User: The target is the ATP synthase delta/epsilon chain alpha-helix domain-containing protein from Clostridium.

Target sequence: MSSTFKMQIITPEKTAFDGDIQSITVQTGEGYIELMARHESILLKTLPTIAKVILGDGTKAEYFISGGIAKFEGNELKLCVGALETKEDIDLGRAKEAKDRAEKRLKESNWNEKRAQAALQRSILRIRLKEQ

Starting minibinder: DIEELIKEDVKKFLEELRKKGIVPEEIRDLIEEFYFEVFLELLEEIEEENEETIEEILKKIRKMLKEFLGEEEEEE

In silico complex, binder last:
């Protein structure tokens, strides 16, 4: 039997997820990390990624999450991100437009390269989730 | 320069929370970086930048961080 823990994913718009899960895999600056029940306390920055979740009932879910911060403490996870989106939530046309915009900005010397690269990464991940 | 304005805004926000004992000094830099990054992320999605739309973004981020940090419920 797989143990569960409570997860909340908070976005600027709302608490976008609130439920028991078995695990979540997110990306950090040092690679992917899988958080499971009774993981030791941790506070870390997460990177934009397609998060892989095993829900409390054992079903698998995938979400685009933008960059955020995660706090695991007391067998509960709070994840604070700029956006959380399912495949159904993603508008492919808008994601492709955002990708084209970011690529154009990377070719222009007057834009913040780091900001444009971050926008490009988010758009590529959204497209990937939508088209898979 | 909107980036500099937001960096100043987040410093003021976190200083107010620090005075209330809500934000440990050890995580302040992490939260500042996240605040700034999510602001820029949300700014990319609005059509019109003006004082009203910028303030709406800031209010959403502040509310999200207060919920994450636990201010609106209880300190533990």
């Amino acid at each position: 039997m797989s143990s569960t823990f409570k997860m909340q994913i908070i976005t600027p718009e709302k608490t976008a997820f609130d439920g028991d899960i078995q695990s979540i895999t997110v990306q950090t600056g040092e690679g992917y990390i899988e958080l499971m029940a009774r993981h030791e306390s941790i506070l870390l920055k997460t990177l934009p990624t397609i998060a892989k979740v095993i829900l409390g009932d054992g079903t698998k879910a995938e979400y685009f999450i933008s960059g955020g911060i995660a706090k695991f403490e007391g067998n509960e996870l709070k994840l604070c991100v700029g956006a959380l989106e399912t495949k159904e939530d993603i508008d492919l046309g808008r994601a492709k437009e955002a990708k084209d915009r970011a690529e154009k900005r990377l070719k222009e010397s007057n834009w913040n390269e780091k900001r444009a690269q971050a926008a490009l990464q988010r758009s590529i991940l959204r497209i990937r989730l939508k088209e898979q | 320069d909107i980036e500099e304005l937001i960096k100043e805004d987040v410093k003021k926000f976190l200083e107010e929370l620090r005075k209330k004992g809500i934000v440990p000094e050890e995580i302040r830099d992490l939260i500042e970086e996240f605040y700034f990054e999510v602001f820029l992320e949300l700014l990319e999605e609005i059509e019109e930048e003006n004082e009203e739309t910028i303030e709406e973004i800031l209010k959403k981020i502040r509310k999200m961080l207060k919920e994450f940090l636990g201010e609106e419920e209880e300190e533990e």

All structures and binding outcomes here are computed predictions, with no measured affinities behind them.

Does E3→Q + L40→A in the binder reduce predicted binding?

Reply: No, predicted binding holds, and the starting design stays. Binder E3, in helix 1, only grazes target N112 and R115, and glutamine finds no lasting partner. In helix 2, L40 rests against target R115, which the shorter alanine hardly reaches. Neither original contact seems essential.

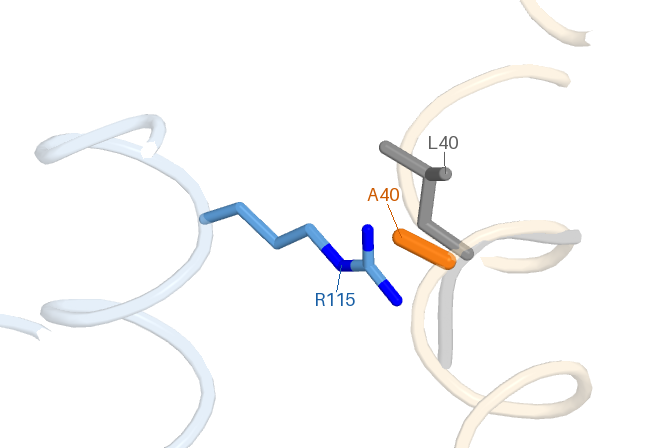
L40→A beside target R115, with the old side chain gray, the new one orange and the target blue. The close-ups each come from a single predicted structure, whose polar contacts are dashed; the discussion ignores those that don't recur across predictions.

User: Is the L30→H + K60→S variant predicted to lose or gain affinity?

Reply: Neither, so it is not kept. Binder L30, in helix 2, lies against target L43, K45 and I69, while the more polar histidine retains only K45. In helix 3, serine still meets target P12 but gives up K60's salt bridge to target E13. Both losses appear tolerable.

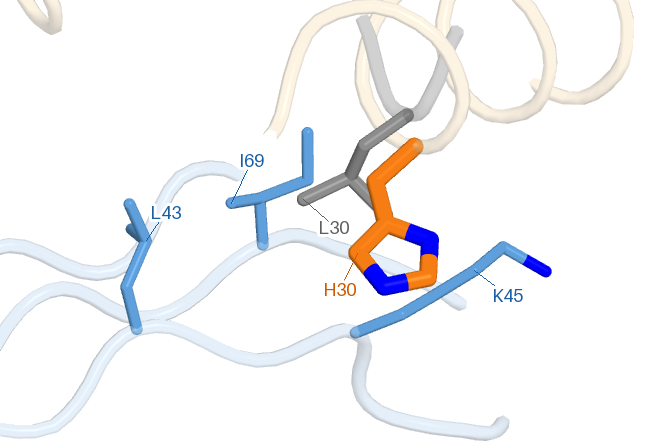
L30→H with target L43, K45 and I69.

User: Verdict on E3→H + K60→R?

Reply: Neutral in the prediction, and not adopted. Histidine loses binder E3's faint contacts. Arginine keeps the positive charge and stays against target P12, yet does not bridge to target E13, again suggesting that this bridge is dispensable.

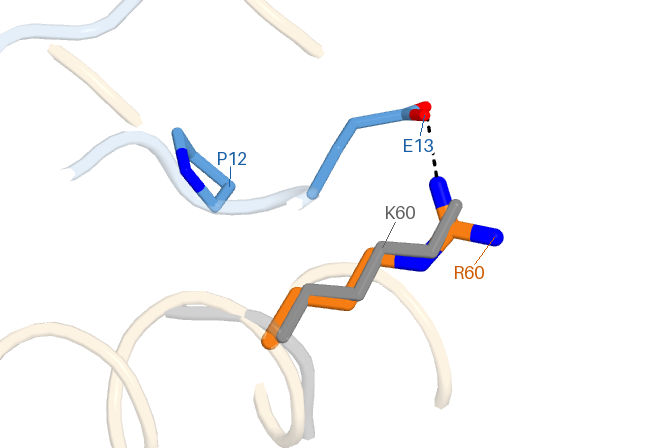
K60→R with target P12 and E13.

User: Is F34→W + V38→N predicted to improve on the best design so far?

Reply: No, it is a predicted step backward. Binder F34, in helix 2, covers target G68, I69, C80 and V81, a largely nonpolar strand surface. Tryptophan loses V81. Binder V38 brushes target P12 and G82, asparagine only G82, and binder E44's salt bridge to target R105 disappears. The larger ring may fit poorly, or the polar amide may be unwelcome beside it.

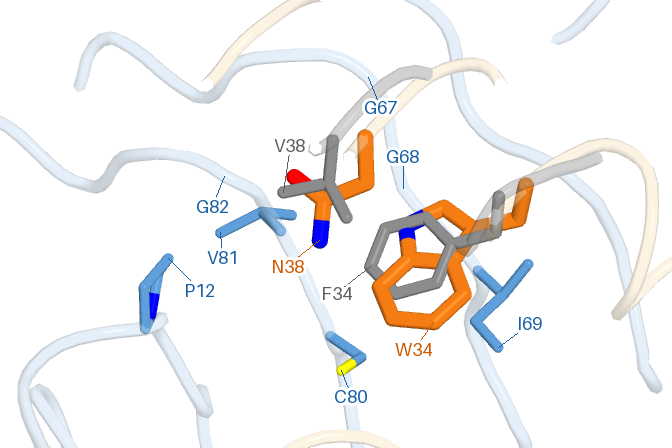
F34→W + V38→N with target P12, G67 to I69 and C80 to G82.

User: How does E41→I + E44→I stack up on predicted binding?

Reply: It falls behind in the prediction. In helix 2, binder E41 hydrogen-bonds to target S66 and lies against G82 and R122, while binder E44 pairs with target R105. The isoleucines touch target S66 and G82, and A118 and A119, respectively, but can form neither polar bond. New binder contacts with target W111 do not compensate. This arginine-rich region probably prefers acids.

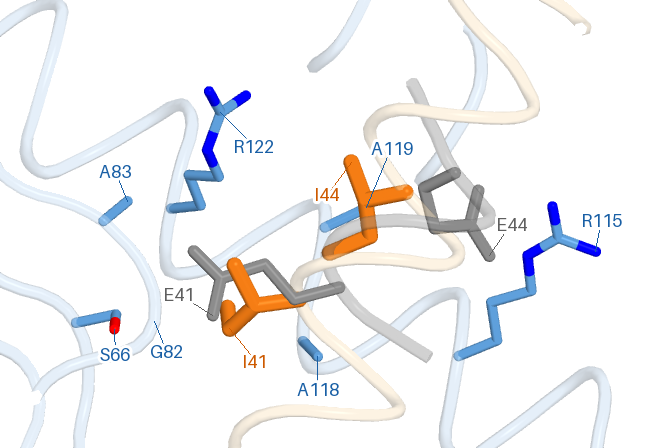
E41→I + E44→I with target S66, G82, A83, R115, A118, A119 and R122.

User: Where does L30→D + E45→Q stand against the best design so far?

Reply: Level with it in predicted binding, so it is set aside. Like histidine, aspartate at binder position 30 keeps only target K45. Binder P24 and I31 now lean on target L43 and I69, perhaps covering for the leucine. Glutamine drops binder E45's marginal contact with target R126.

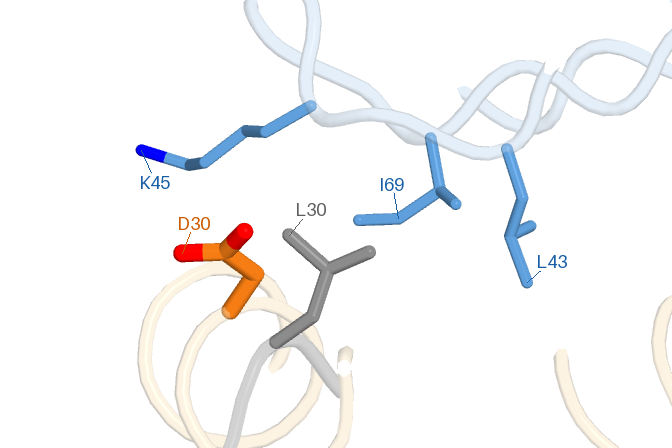
L30→D with target L43, K45 and I69.

User: Does E41→L + M64→Y reduce predicted binding?

Reply: Yes, predicted binding falls sharply. Leucine sits against target G82, A83 and R122 but forfeits the hydrogen bond to S66. Binder M64, in helix 3, contacts target I10, T11, P12 and C80. Tyrosine keeps these and hydrogen-bonds to the backbone of target I10 and V81, yet binder K60 leaves target P12 and E13. The ring may crowd the site, though the lost glutamate could also be responsible.

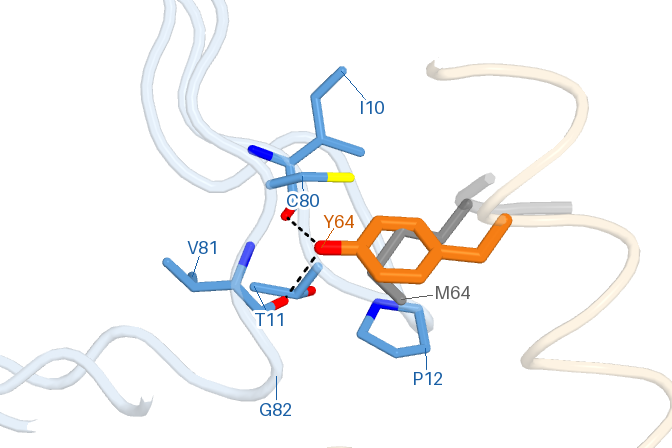
M64→Y with target I10, T11, P12 and C80 to G82.

User: Is L43→Q + F68→Y expected to lose or gain affinity?

Reply: It is expected to lose affinity. Binder L43 only skims target R115, and glutamine loses that touch. Binder F68, in helix 3, nestles against target I69, K71, K78 and C80, as does tyrosine, which adds a backbone hydrogen bond with K78. However, binder E37 loses its salt bridge to target K45, and binder E41 loses its bond to target S66 and nears the like-charged target E85. Those shifts may explain the decline.

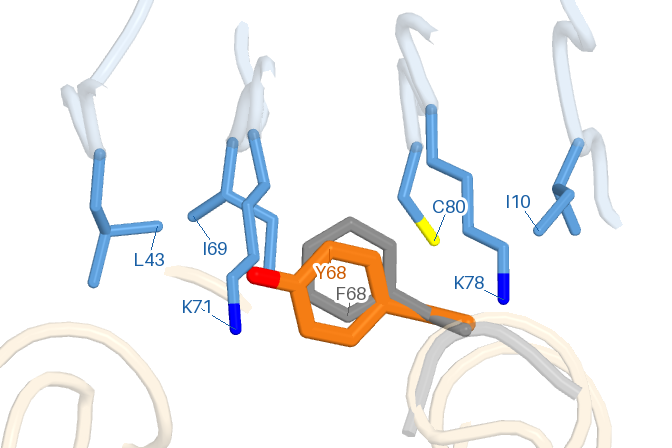
F68→Y with target I10, L43, I69, K71, K78 and C80.

User: Verdict on E3→T + F68→D?

Reply: Strongly detrimental in the prediction, with no reliable bound arrangement from which to read contacts. Since other changes at binder position 3 are tolerated, aspartate is the likelier cause. It puts a short, charged group where a ring covers target I69 and C80.

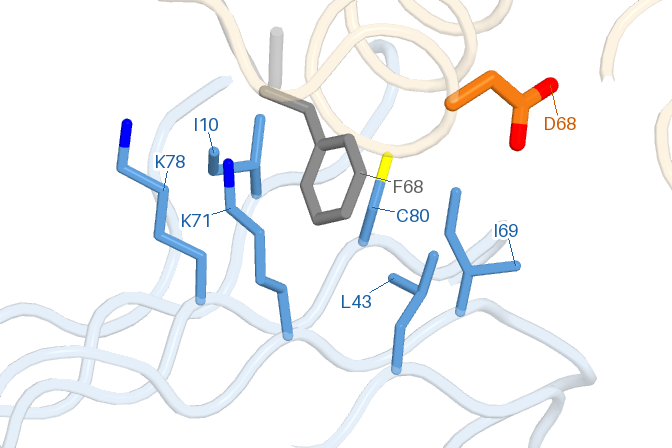
F68→D laid onto the earlier design's pose, with target I10, L43, I69, K71, K78 and C80.

User: Is E41→F + E45→Y a predicted improvement?

Reply: No, the prediction has it slipping back. Phenylalanine spreads over target S66, G82, A83 and R122, and tyrosine turns a faint contact with target R126 into a hydrogen bond. But the bond to target S66 is gone, as is binder E44's bridge to target R105. As with isoleucine and leucine, nonpolar contact at position 41 seems a poor substitute for glutamate.

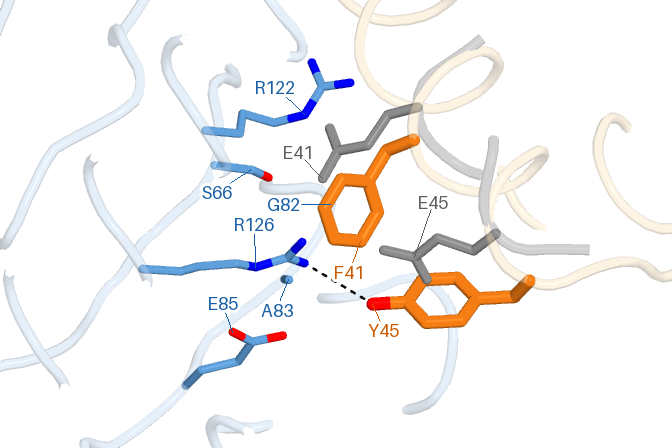
E41→F + E45→Y with target S66, G82, A83, E85, R122 and R126.

User: How does I31→L + E67→K stack up?

Reply: It comes out ahead in predicted binding and becomes the best design so far. At position 31, in helix 2, both side chains just brush target I69. In helix 3, lysine keeps E67's contact with target I10 and trades a hydrogen bond to target T15 for a backbone one with K78. Binder V38 also settles against target G82. A closer fit may be the reason, but neither change can be credited alone.

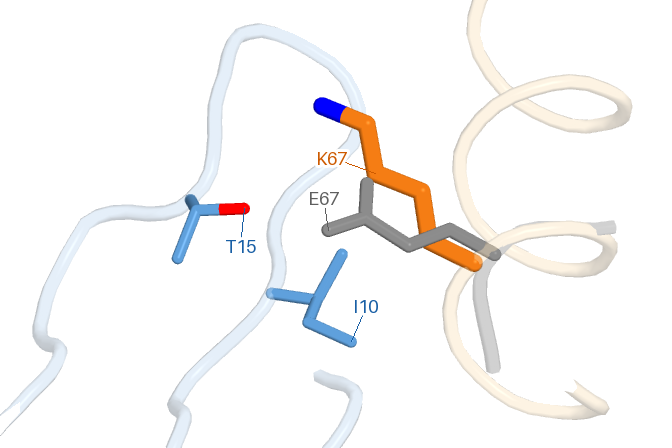
E67→K with target I10 and T15.

User: Where does I27→F + K67→L stand against that design?

Reply: Behind it in predicted binding, so it is dropped. Phenylalanine, in a binder loop, meets target L43 as isoleucine does. Leucine keeps both the contact with target I10 and the backbone bond with K78. Binder E48 even gains a salt bridge to target R101, so the contacts do not explain the loss.

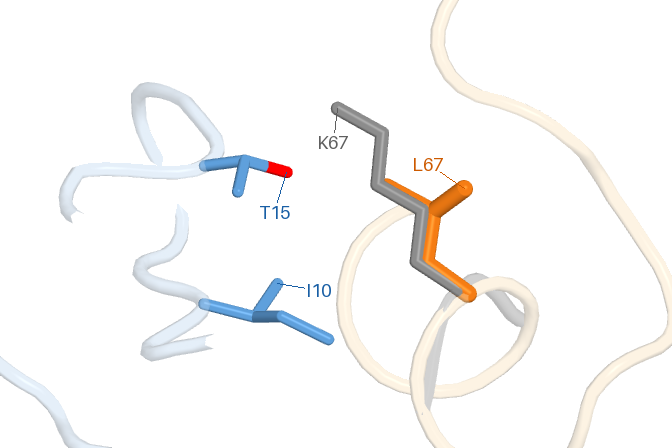
K67→L with target I10 and T15.

User: Does L40→F + M64→A reduce predicted binding?

Reply: No, predicted binding increases, making this the best design so far. Leucine only grazes target R115 in the preceding best design, whereas phenylalanine lies against it, and aromatic rings pair well with arginine. Alanine retains just light contact with methionine's partners, target I10, T11, P12 and C80. Binder I61 now reaches target P12, and binder E3 bridges to target R115. The ring may add grip, or the alanine may let helix 3 sit closer.

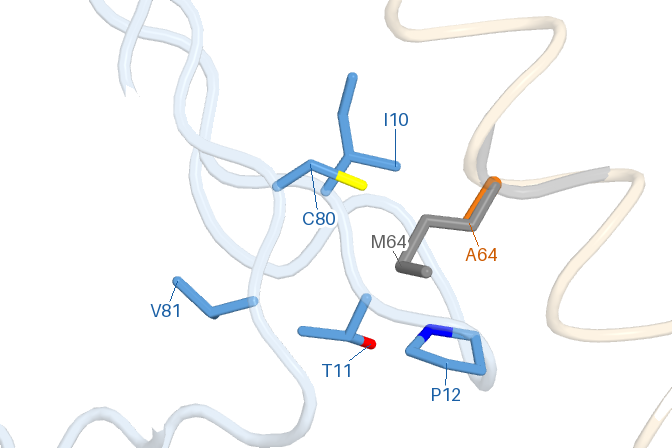
M64→A with target I10, T11, P12, C80 and V81.

User: Is F34→I + F68→E predicted to lose or gain affinity?

Reply: It is predicted to lose affinity and is not kept. Isoleucine holds target G68 and I69 but misses C80 and V81. Glutamate still touches target I69, K78 and C80, and hydrogen-bonds to the backbone of K71, L79 and C80. Those bonds apparently cannot replace the nonpolar cover from the two rings.

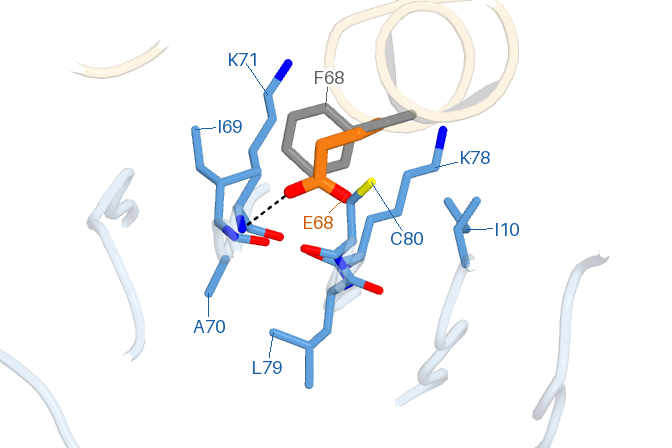
F68→E with target I10, I69 to K71 and K78 to C80.

User: Verdict on I27→L + E55→N?

Reply: Predicted neutral, and not carried forward. Leucine offers target L43 much the same nonpolar surface as isoleucine, and position 55, in helix 3, has no stable partner either way. Binder K67's backbone bond with target K78 disappears without evident cost.

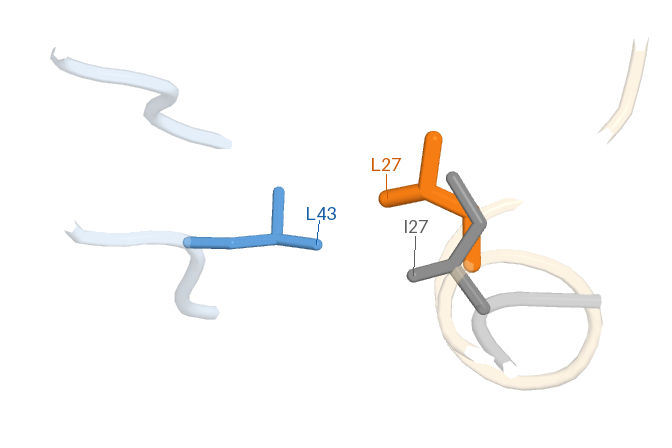
I27→L with target L43.

User: Is L42→M + K59→R a predicted improvement?

Reply: No, predicted binding is roughly equal, so the design stays as it is. Methionine, in helix 2, preserves leucine's nonpolar contact with target P12. Neither lysine nor arginine at binder position 59 engages the target.

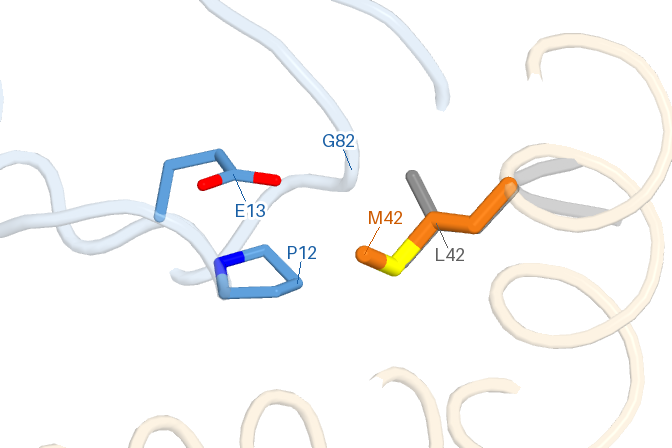
L42→M with target P12, E13 and G82.

User: How does E26→K + E44→D stack up?

Reply: Roughly level in predicted binding, and not adopted. Binder loop position 26 has no lasting contact with either charge. Binder E44 bridges to target R101 and R105, while the shorter aspartate switches to R115 and R122. Binder E3 loses target R115, and binder I61 loses target P12. An acid here seems able to use whichever arginines it reaches.

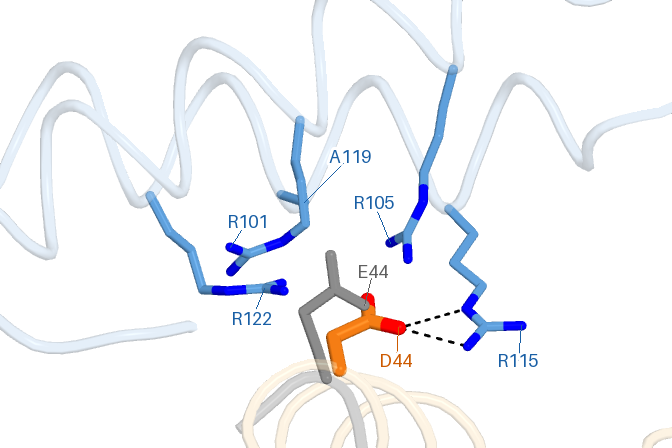
E44→D with target R101, R105, R115, A119 and R122.

User: Where does I27→L + L42→K stand?

Reply: Level with the best design so far in the prediction, so it is not kept. Leucine again meets target L43. Lysine maintains the contact with target P12, bridges to E13 and hydrogen-bonds to the backbone of G82. Binder K60 loses its own bridge to target E13, so one lysine may simply be replacing the other.

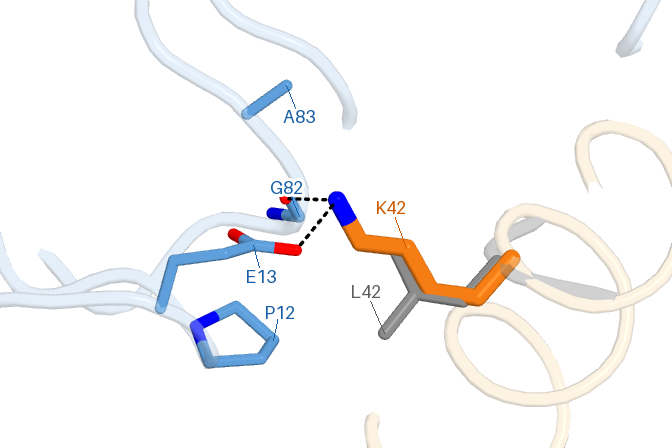
L42→K with target P12, E13, G82 and A83.

User: Does K60→W + L65→Y reduce predicted binding?

Reply: Yes, predicted binding drops steeply, and the variant is discarded. Tryptophan keeps target P12 but loses E13. Tyrosine loses binder L65's light touch on target C80, and binder V38 leaves target G82. Serine and arginine also give up the E13 bridge without predicted harm, so added bulk at either position, perhaps disturbing helix 3, is the likelier cause.

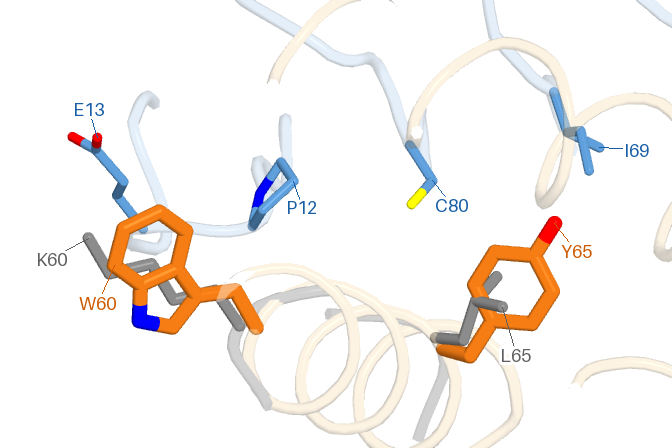
K60→W + L65→Y with target P12, E13, I69 and C80.

User: Which design is best overall, and what does this target want from a binder?

Reply: The best carries I31→L + L40→F + M64→A + E67→K. It has a confidently modelled interface and is predicted to bind better than the starting design.

Final sequence: DIEELIKEDVKKFLEELRKKGIVPEEIRDLLEEFYFEVFFELLEEIEEENEETIEEILKKIRKALKKFLGEEEEEE

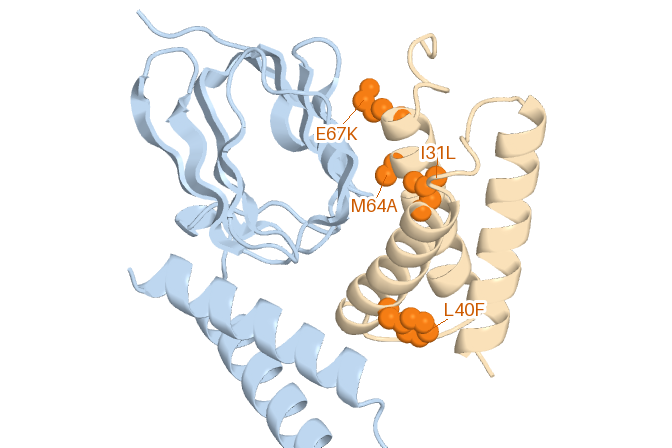
The final complex, with the target pale blue, the binder pale orange and the changed side chains as orange spheres.

The predictions favor phenylalanines at binder positions 34 and 68, covering the target's strand surface around I69 and C80. They also favor glutamate at binder position 41, bonded to target S66, and an acid at position 44 facing the target's helical arginines. Binder E33 and E37 pair with target K45, though neither is varied. Phenylalanine at binder position 40 against target R115 is favored together with alanine at 64, and lysine at 67 beside target I10 together with leucine at 31.

Binder positions 3 and 30 accept several polar side chains, position 42 accepts leucine, methionine or lysine against target P12, and K60's salt bridge looks optional.

Because the changes come in pairs, individual blame remains an inference. The predictions nonetheless argue against replacing either central phenylalanine, especially F68 with an acid, against nonpolar side chains at binder position 41, and against adding bulky rings at binder positions 60, 64 and 65.